# A nanobody against a Bacillaceae mRNA interferase

Target, an mRNA interferase from Bacillaceae: MNVNKGDVYLADLGKGIESEQGGIRPVVIVSNHINNCYSPTVTIVPVTGQITEAKLPTHVELGFLINQERKSVVLVEQIKTISKKRLLQFITSLDSKLIDEIDDSISIQMQLVDF

Starting nanobody (VHH): QVQLVETGGGLVQAGGSLRLSCATSGFTLSVDINGWYRQAPGKERELVASILSNGNIDYADSVKGRFTISRDNAKNTISLEMNSLKPDDTAVYYCNIVDLRDDFGDNWGQGTQVTVSS

Backbone model:
Amino acid sequence: MNVNKGDVYLADLGKGIESEQGGIRPVVIVSNHINNCYSPTVTIVPVTGQITEAKLPTHVELGFLINQERKSVVLVEQIKTISKKRLLQFITSLDSKLIDEIDDSISIQMQLVDF
Amino acid sequence: QVQLVETGGGLVQAGGSLRLSCATSGFTLSVDINGWYRQAPGKERELVASILSNGNIDYADSVKGRFTISRDNAKNTISLEMNSLKPDDTAVYYCNIVDLRDDFGDNWGQGTQVTVSS
């Protein structure tokens, strides 16, 4: 299975606890090309359509990119590793600007940069 | 409220056909991601067929050319036409809809049993 950083897949994340993003939902692949080529796992960030008042610097707006009638956001703070077997279907690929925004948010989440 | 009710399962001989139906409420089928899944005993649930938000349809390799997913937005139903059934198609079949407005995306029905005898 060939996956690329910035691809959006439908994935089965399984049951979440409380505010963990679970269930079947879109995810963005954020792992590097070597991981994506050789590992049975990938690193992802989940997508939600619940536009809440949460205002973390790690939220990246996708607007209507995934769904032309429903806004969505990437919750970068919920970054995690999943098996490639959880990836169900390719949806789309993000442009370089959105990939850069997600990368910046990962740096914020991991406190690799001042913010 | 959201609801999913699967019907149309049964016992059928290999080579036969079945049509599954999923009655839905609380979803917008033309916008949400529609899918049929199946789970055989002792196995993980797998995606069988899907209709993405943009209308693109995809099938698992094991069912391509034999199964057809469709939706009827006016009746709020998703269907799975299953032809040339094989014993390996024996499973409980579930429909699921991914509604991005609802973070509780684990809304599953009771499923409908399909048993294919040789």

Residues are numbered sequentially along each chain, without an antibody numbering scheme. The site on the target includes strand residues L10, I24 to P26, V47 to G49 and L88 to I91, together with loop residues Q50, N67, E69 and R70. The nanobody meets it with all three CDR loops and part of its framework.

Every structure and binding outcome here is computed, not measured. Each mutant is compared with the parent sequence, the best design up to that point, which stays in place unless a replacement is noted.

## 1. S50→L and L52→I

In CDR2, S50 hydrogen-bonds to target Q89, and L52 packs against target Q89 and I91. The mutant is predicted to weaken binding greatly, and no reliable complex emerges. Leucine cannot make serine's side-chain bond, and isoleucine branches closer to the backbone; either could spoil the fit.

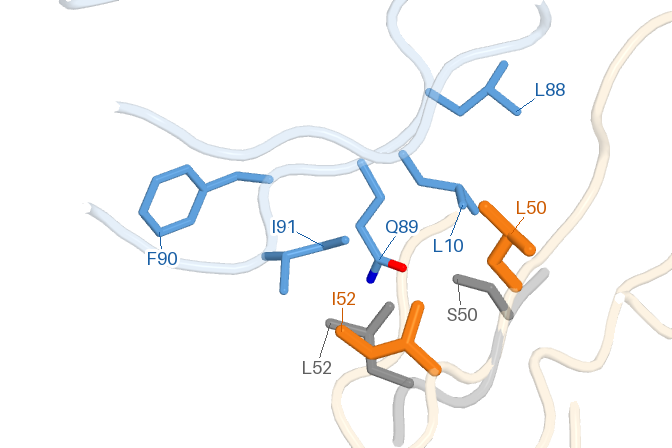
S50→L and L52→I near target L88, Q89 and I91, with old side chains gray, new ones orange and target residues blue. These views use one predicted model apiece and draw its polar contacts as dashes; a bond that most other predictions lack is treated as absent in the text.

## 2. L52→N and G105→H

L52 rests on target Q89 and I91, while G105 in CDR3 grazes target G23 and I24. Predicted binding weakens. N52 hardly reaches the target, H105 finds no lasting partner, and CDR1 loses its bonds to target R70. A polar amide probably substitutes poorly for leucine's hydrophobic packing.

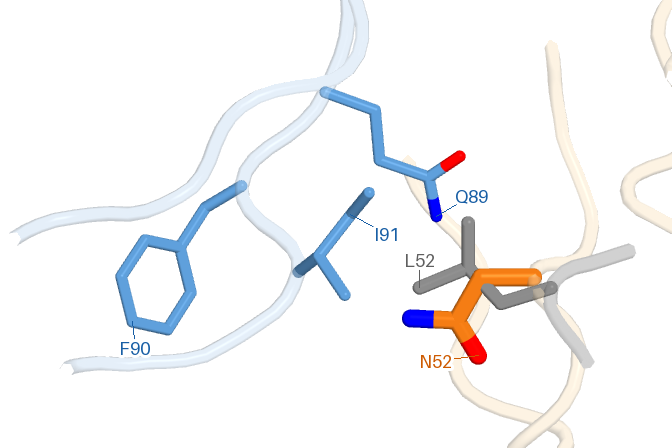
L52→N beside target Q89, F90 and I91.

## 3. T28→I, L52→A and D58→N

T28 in CDR1 hydrogen-bonds to target R70; L52 and D58 both lie against target Q89. Together these mutations are predicted to weaken binding sharply, leaving the binder's placement uncertain. Alanine may be too short to fill leucine's space, though the three effects cannot be separated.

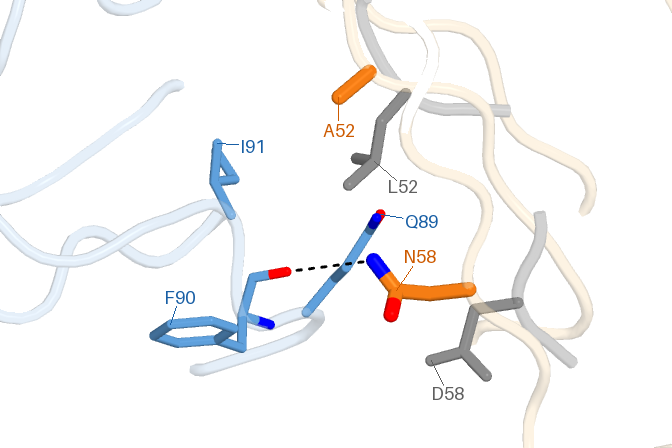
L52→A and D58→N near target Q89, F90 and I91.

## 4. D58→Q and R101→E

D58 touches target Q89. R101 in CDR3 bonds through its backbone to target Q50 and lies against target R70, despite their shared positive charge. The pair is predicted to weaken binding. Q58 gains hydrogen bonds to target Q89 and F90, and E101 forms a salt bridge with R70. However, L52's packing and T28's bond disappear, which may outweigh the gains.

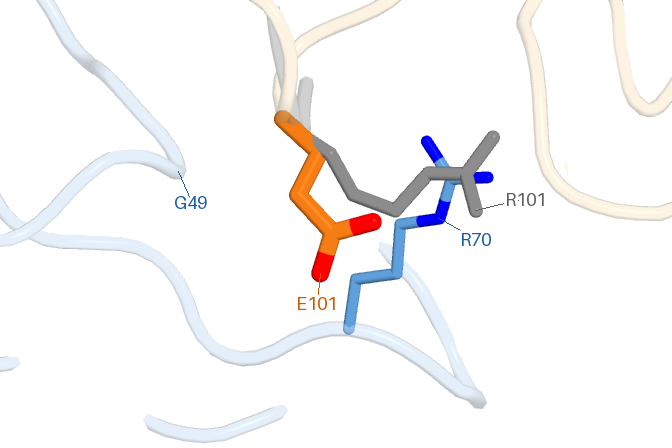
R101→E near target G49 and R70.

## 5. L100→T and D106→G

In CDR3, L100 packs on target P26 and makes a backbone bond with target G49; D106 only brushes target G14, K15 and G23. Binding is expected to weaken. T100 keeps both contacts, but T28, L52 and R101 each lose one. Glycine may loosen the loop, although the local contacts offer no clear explanation.

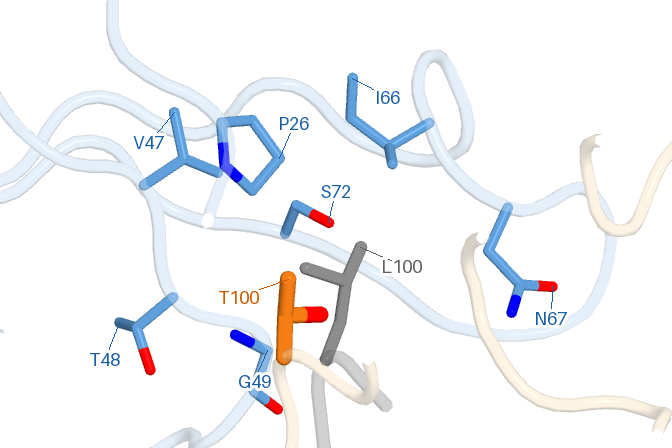
L100→T near target P26, V47 and G49.

## 6. L100→Q and D106→N

The same positions change: L100, against target P26 and G49, and the loosely engaged D106. This mutant is predicted to strengthen binding greatly and becomes the parent sequence.

Q100 now hydrogen-bonds to target N67, while N106 packs on target G23 and I24 and bonds to the I24 backbone. The binder's F104 settles onto target R25, P26 and V47. The two neutral amides, each able to donate and accept hydrogen bonds, apparently support a better CDR3 arrangement, even though T28, D32 and D99 lose their bonds to target R70.

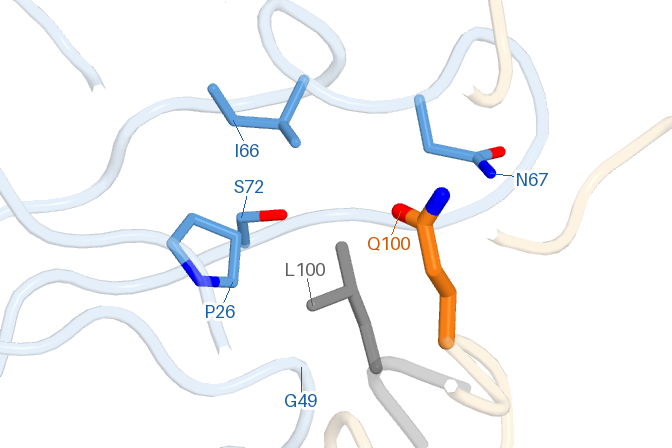
L100→Q near target P26, G49 and N67.

## 7. N96→D, Q100→R and F104→L

Within CDR3, N96 skims target I24, Q100 bonds to target N67, and F104 covers target R25, P26 and V47 to G49. A large weakening is predicted, with no dependable docking. Leucine lacks the ring's broad surface, and arginine brings positive charge toward target R70. Either may contribute, as may the new charge at 96.

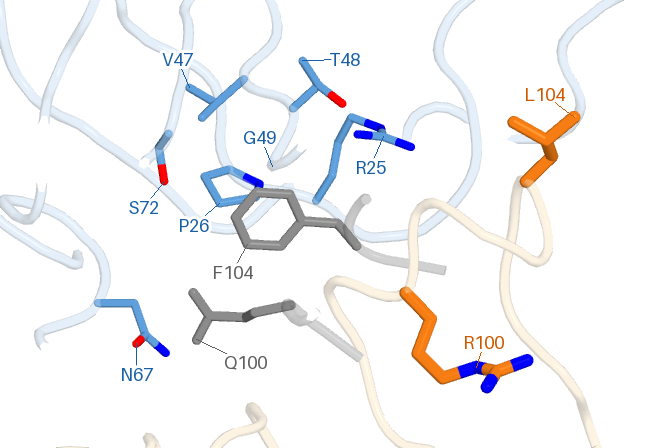
Q100→R and F104→L, overlaid on the parent's pose, near target P26, V47 and N67.

## 8. V31→L and D58→A

V31 in CDR1 packs on target E69 and bonds through its backbone to target N67; D58 adjoins target Q89. These mutations are predicted to strengthen binding, and both enter the parent sequence. L31 and A58 keep the same partners, so the contacts leave the gain unexplained, but position 58 evidently needs no charge.

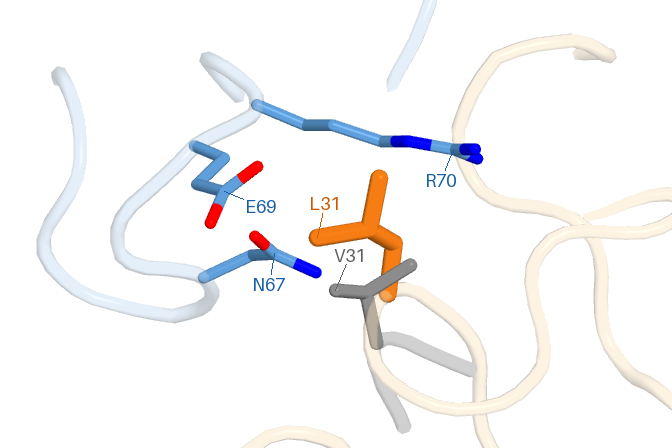
V31→L near target N67, E69 and R70.

## 9. D32→E and D99→W

D32 in CDR1 now only grazes target N67, and D99 in CDR3 has no stable partner. Modelled binding weakens considerably. E32 reaches target R70 to form a salt bridge, but W99 scarcely touches it, and Q100 loses its bonds to target N67 and R70. The bulky tryptophan may displace its neighbor.

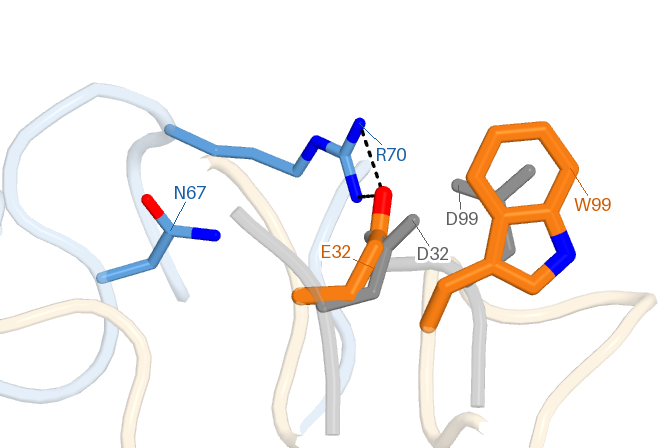
D32→E and D99→W near target N67 and R70.

## 10. Q100→E and R101→S

Q100 bonds to target N67 and the R70 backbone, and R101 lies along target R70. Predicted binding is essentially unchanged. E100 retains the N67 bond and S101 still touches R70, while the bonds from 100 to R70 and from D103 to target T48 lapse. Relief of charge repulsion may offset these losses.

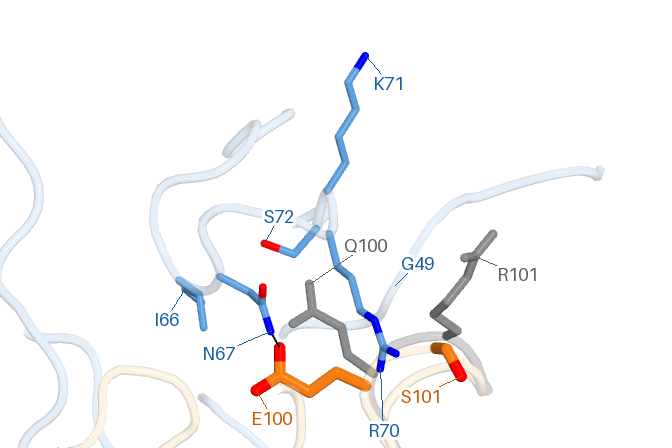
Q100→E and R101→S near target N67, R70 and S72.

## 11. L31→Y, I57→A and D103→Y

L31 contacts target N67 and E69, I57 in CDR2 brushes target Q89, and D103 in CDR3 bonds to target R25 and T48. The combination is predicted to weaken binding. Y31 and A57 behave like their predecessors. Y103 trades the T48 bond for packing on target G49, and S53 loses a bond to target I66. Since mutant 10 tolerates losing the T48 bond, the cause remains unclear.

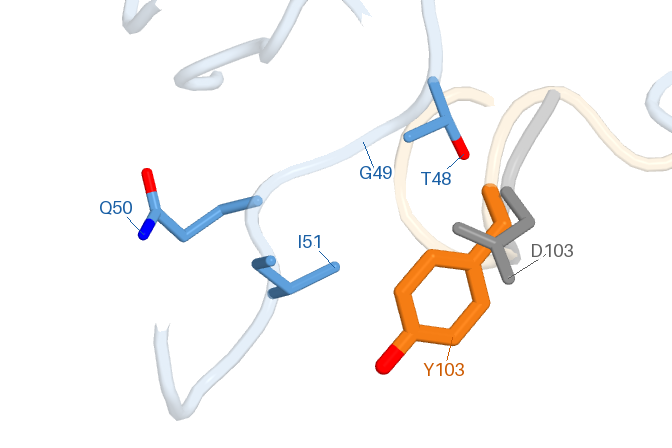
D103→Y near target T48, G49 and Q50.

## 12. S53→N and R101→M

S53 in CDR2 bonds to the backbone of target I66, while R101 flanks target R70. The prediction leaves binding about where it was. N53 preserves the bond, and M101 packs on R70 without repulsion. That benefit may be cancelled by hydrogen bonds lost at Q100 and D103.

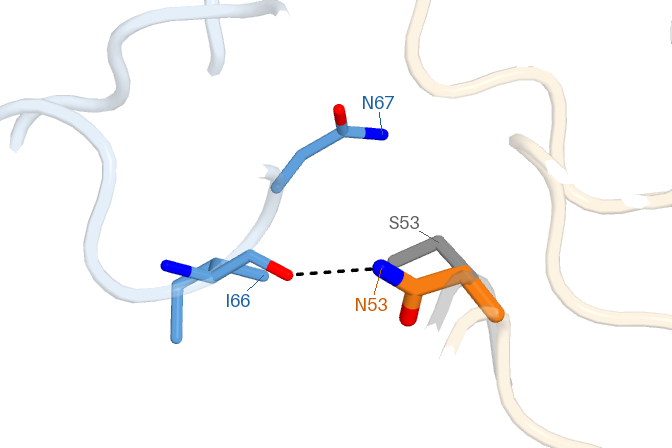
S53→N beside target I66 and N67.

## 13. S50→R and I57→P

S50 bonds to target Q89, which I57 touches only lightly. The mutant is predicted to weaken binding severely and yields no trustworthy complex. Arginine may crowd serine's space, and proline may distort the CDR2 backbone.

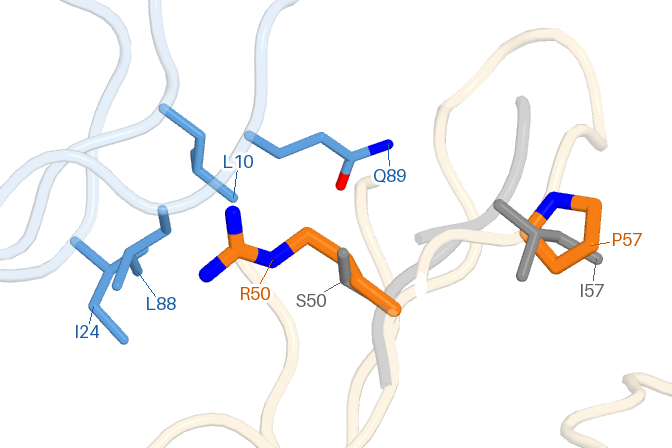
S50→R and I57→P, overlaid on the parent's pose, near target L10, L88 and Q89.

## 14. D103→S and N106→F

D103 bonds to target R25 and T48, and N106 to the backbone of target I24. Predicted binding becomes much weaker. S103 disengages, F106 lies on target G22 and G23 without the I24 bond, and Q100 leaves target N67 for G49. Removing two polar anchors probably lets CDR3 shift.

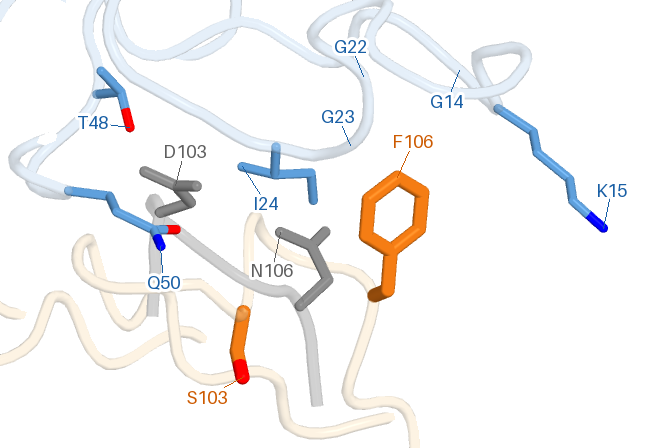
D103→S and N106→F near target G23, I24 and T48.

## 15. R101→K and N106→Y

R101 sits against target R70, and N106 against target G23 and I24. The pair is predicted to weaken binding markedly. K101 keeps the charge and packing and adds a backbone bond to target Q50, whereas Y106 touches only G23. Because position 101 accepts varied replacements in mutants 10 and 12, the lost I24 contact is the likelier cause.

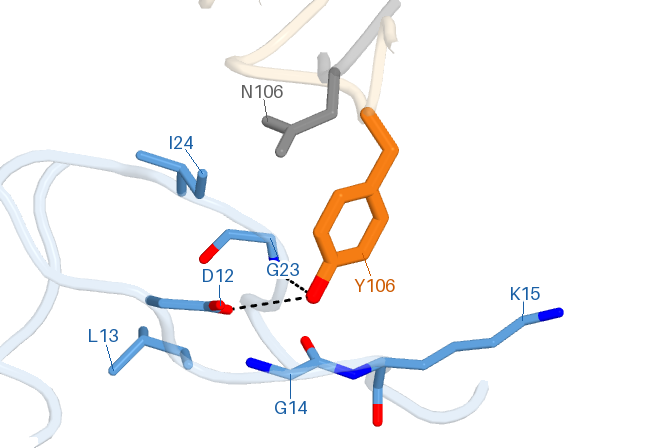
N106→Y near target K15, G23 and I24.

## 16. S50→Y, D102→E and D103→L

S50 bonds to target Q89, D102 in CDR3 skims target Q50, and D103 bonds to target R25 and T48. The model predicts far weaker binding and cannot place the nanobody reliably. Tyrosine may be too large at 50, and leucine offers T48 no side-chain hydrogen bond.

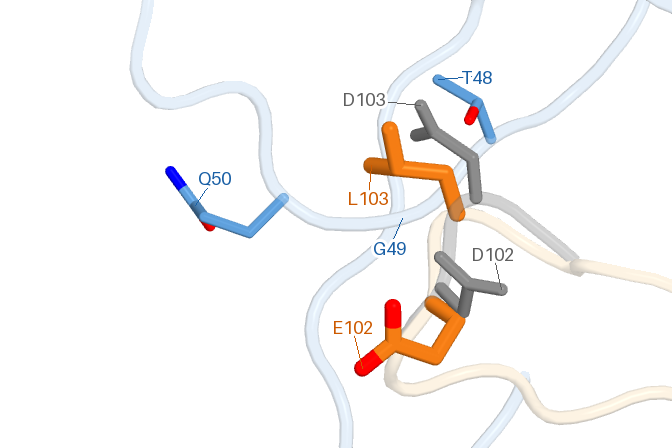
D102→E and D103→L near target T48, G49 and Q50.

## 17. N56→D, R101→L and D103→Q

N56 in CDR2 grazes target Q89, R101 lies on target R70, and D103 bonds to target R25 and T48. This set is predicted to strengthen binding, and all three mutations join the parent sequence.

D56 makes a backbone bond to Q89, and L101 packs on R70 with no opposing charge. Q103 keeps both earlier bonds and also reaches the backbone of target G49 and Q50, plausibly through its longer amide side chain. S53 loses its bond to target I66. The credit belongs to the set as a whole.

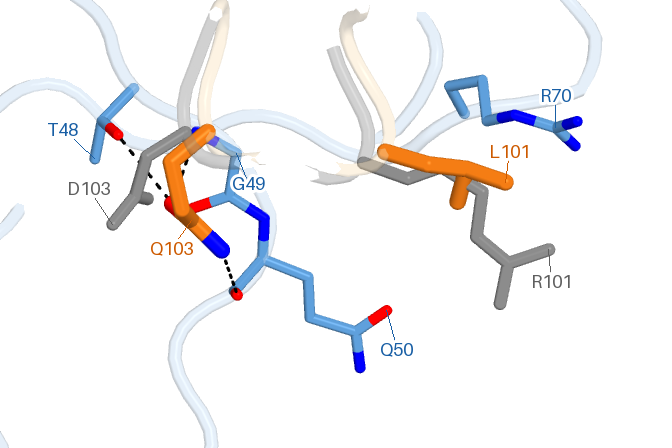
R101→L and D103→Q near target T48, G49, Q50 and R70.

## 18. S50→E and S53→P

S50 bonds to target Q89, and S53 now only brushes target I66 and N67. These mutations are predicted to weaken binding drastically, with no settled placement. Glutamate may bury a charge in a confined space, while proline may bend CDR2 unfavorably.

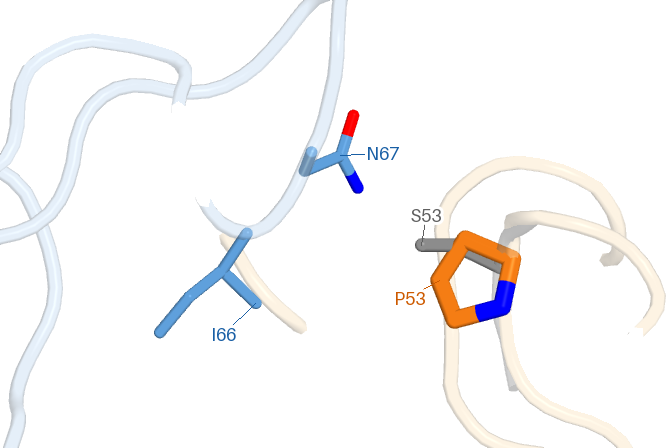
S53→P, overlaid on the parent's pose, near target I66 and N67.

## What the target favors

The best design is mutant 17, which carries V31→L, N56→D, D58→A, L100→Q, R101→L, D103→Q and D106→N. Its interface is modelled with confidence, and its predicted binding is far stronger than the starting nanobody's.

Final sequence: QVQLVETGGGLVQAGGSLRLSCATSGFTLSLDINGWYRQAPGKERELVASILSNGDIAYADSVKGRFTISRDNAKNTISLEMNSLKPDDTAVYYCNIVDQLDQFGNNWGQGTQVTVSS

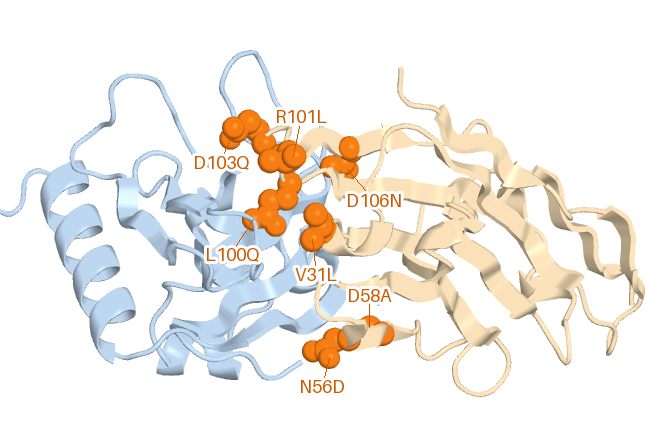
The final complex, with the target pale blue, the nanobody pale orange and side chains changed from the start as orange spheres.

The predictions favor a CDR3 anchored by amides: Q100 at target N67, Q103 at target T48 to Q50, and N106 at the target I24 backbone. Among them, F104 spreads its ring over target P26 and V47. Position 101 can pack on target R70 with a neutral side chain, and glutamate is tolerated at 100 alongside S101.

Around target Q89, the predictions favor small, polar S50 and hydrophobic L52, with alanine sufficient at 58. Every mutant altering 50 or 52 fares worse, though always with other mutations present. L31 holds CDR1 against target N67 and E69. Binder residues I33, Y37, L47, V98 and W108, never varied, cover the hydrophobic target residues L10, I24 and L88, while framework R45 pairs with target D12.

The predictions argue against larger residues at 50, prolines in CDR2, and aromatic rings at 99 or 106. They also disfavor gaining a salt bridge to target R70 at the expense of existing packing and hydrogen bonds.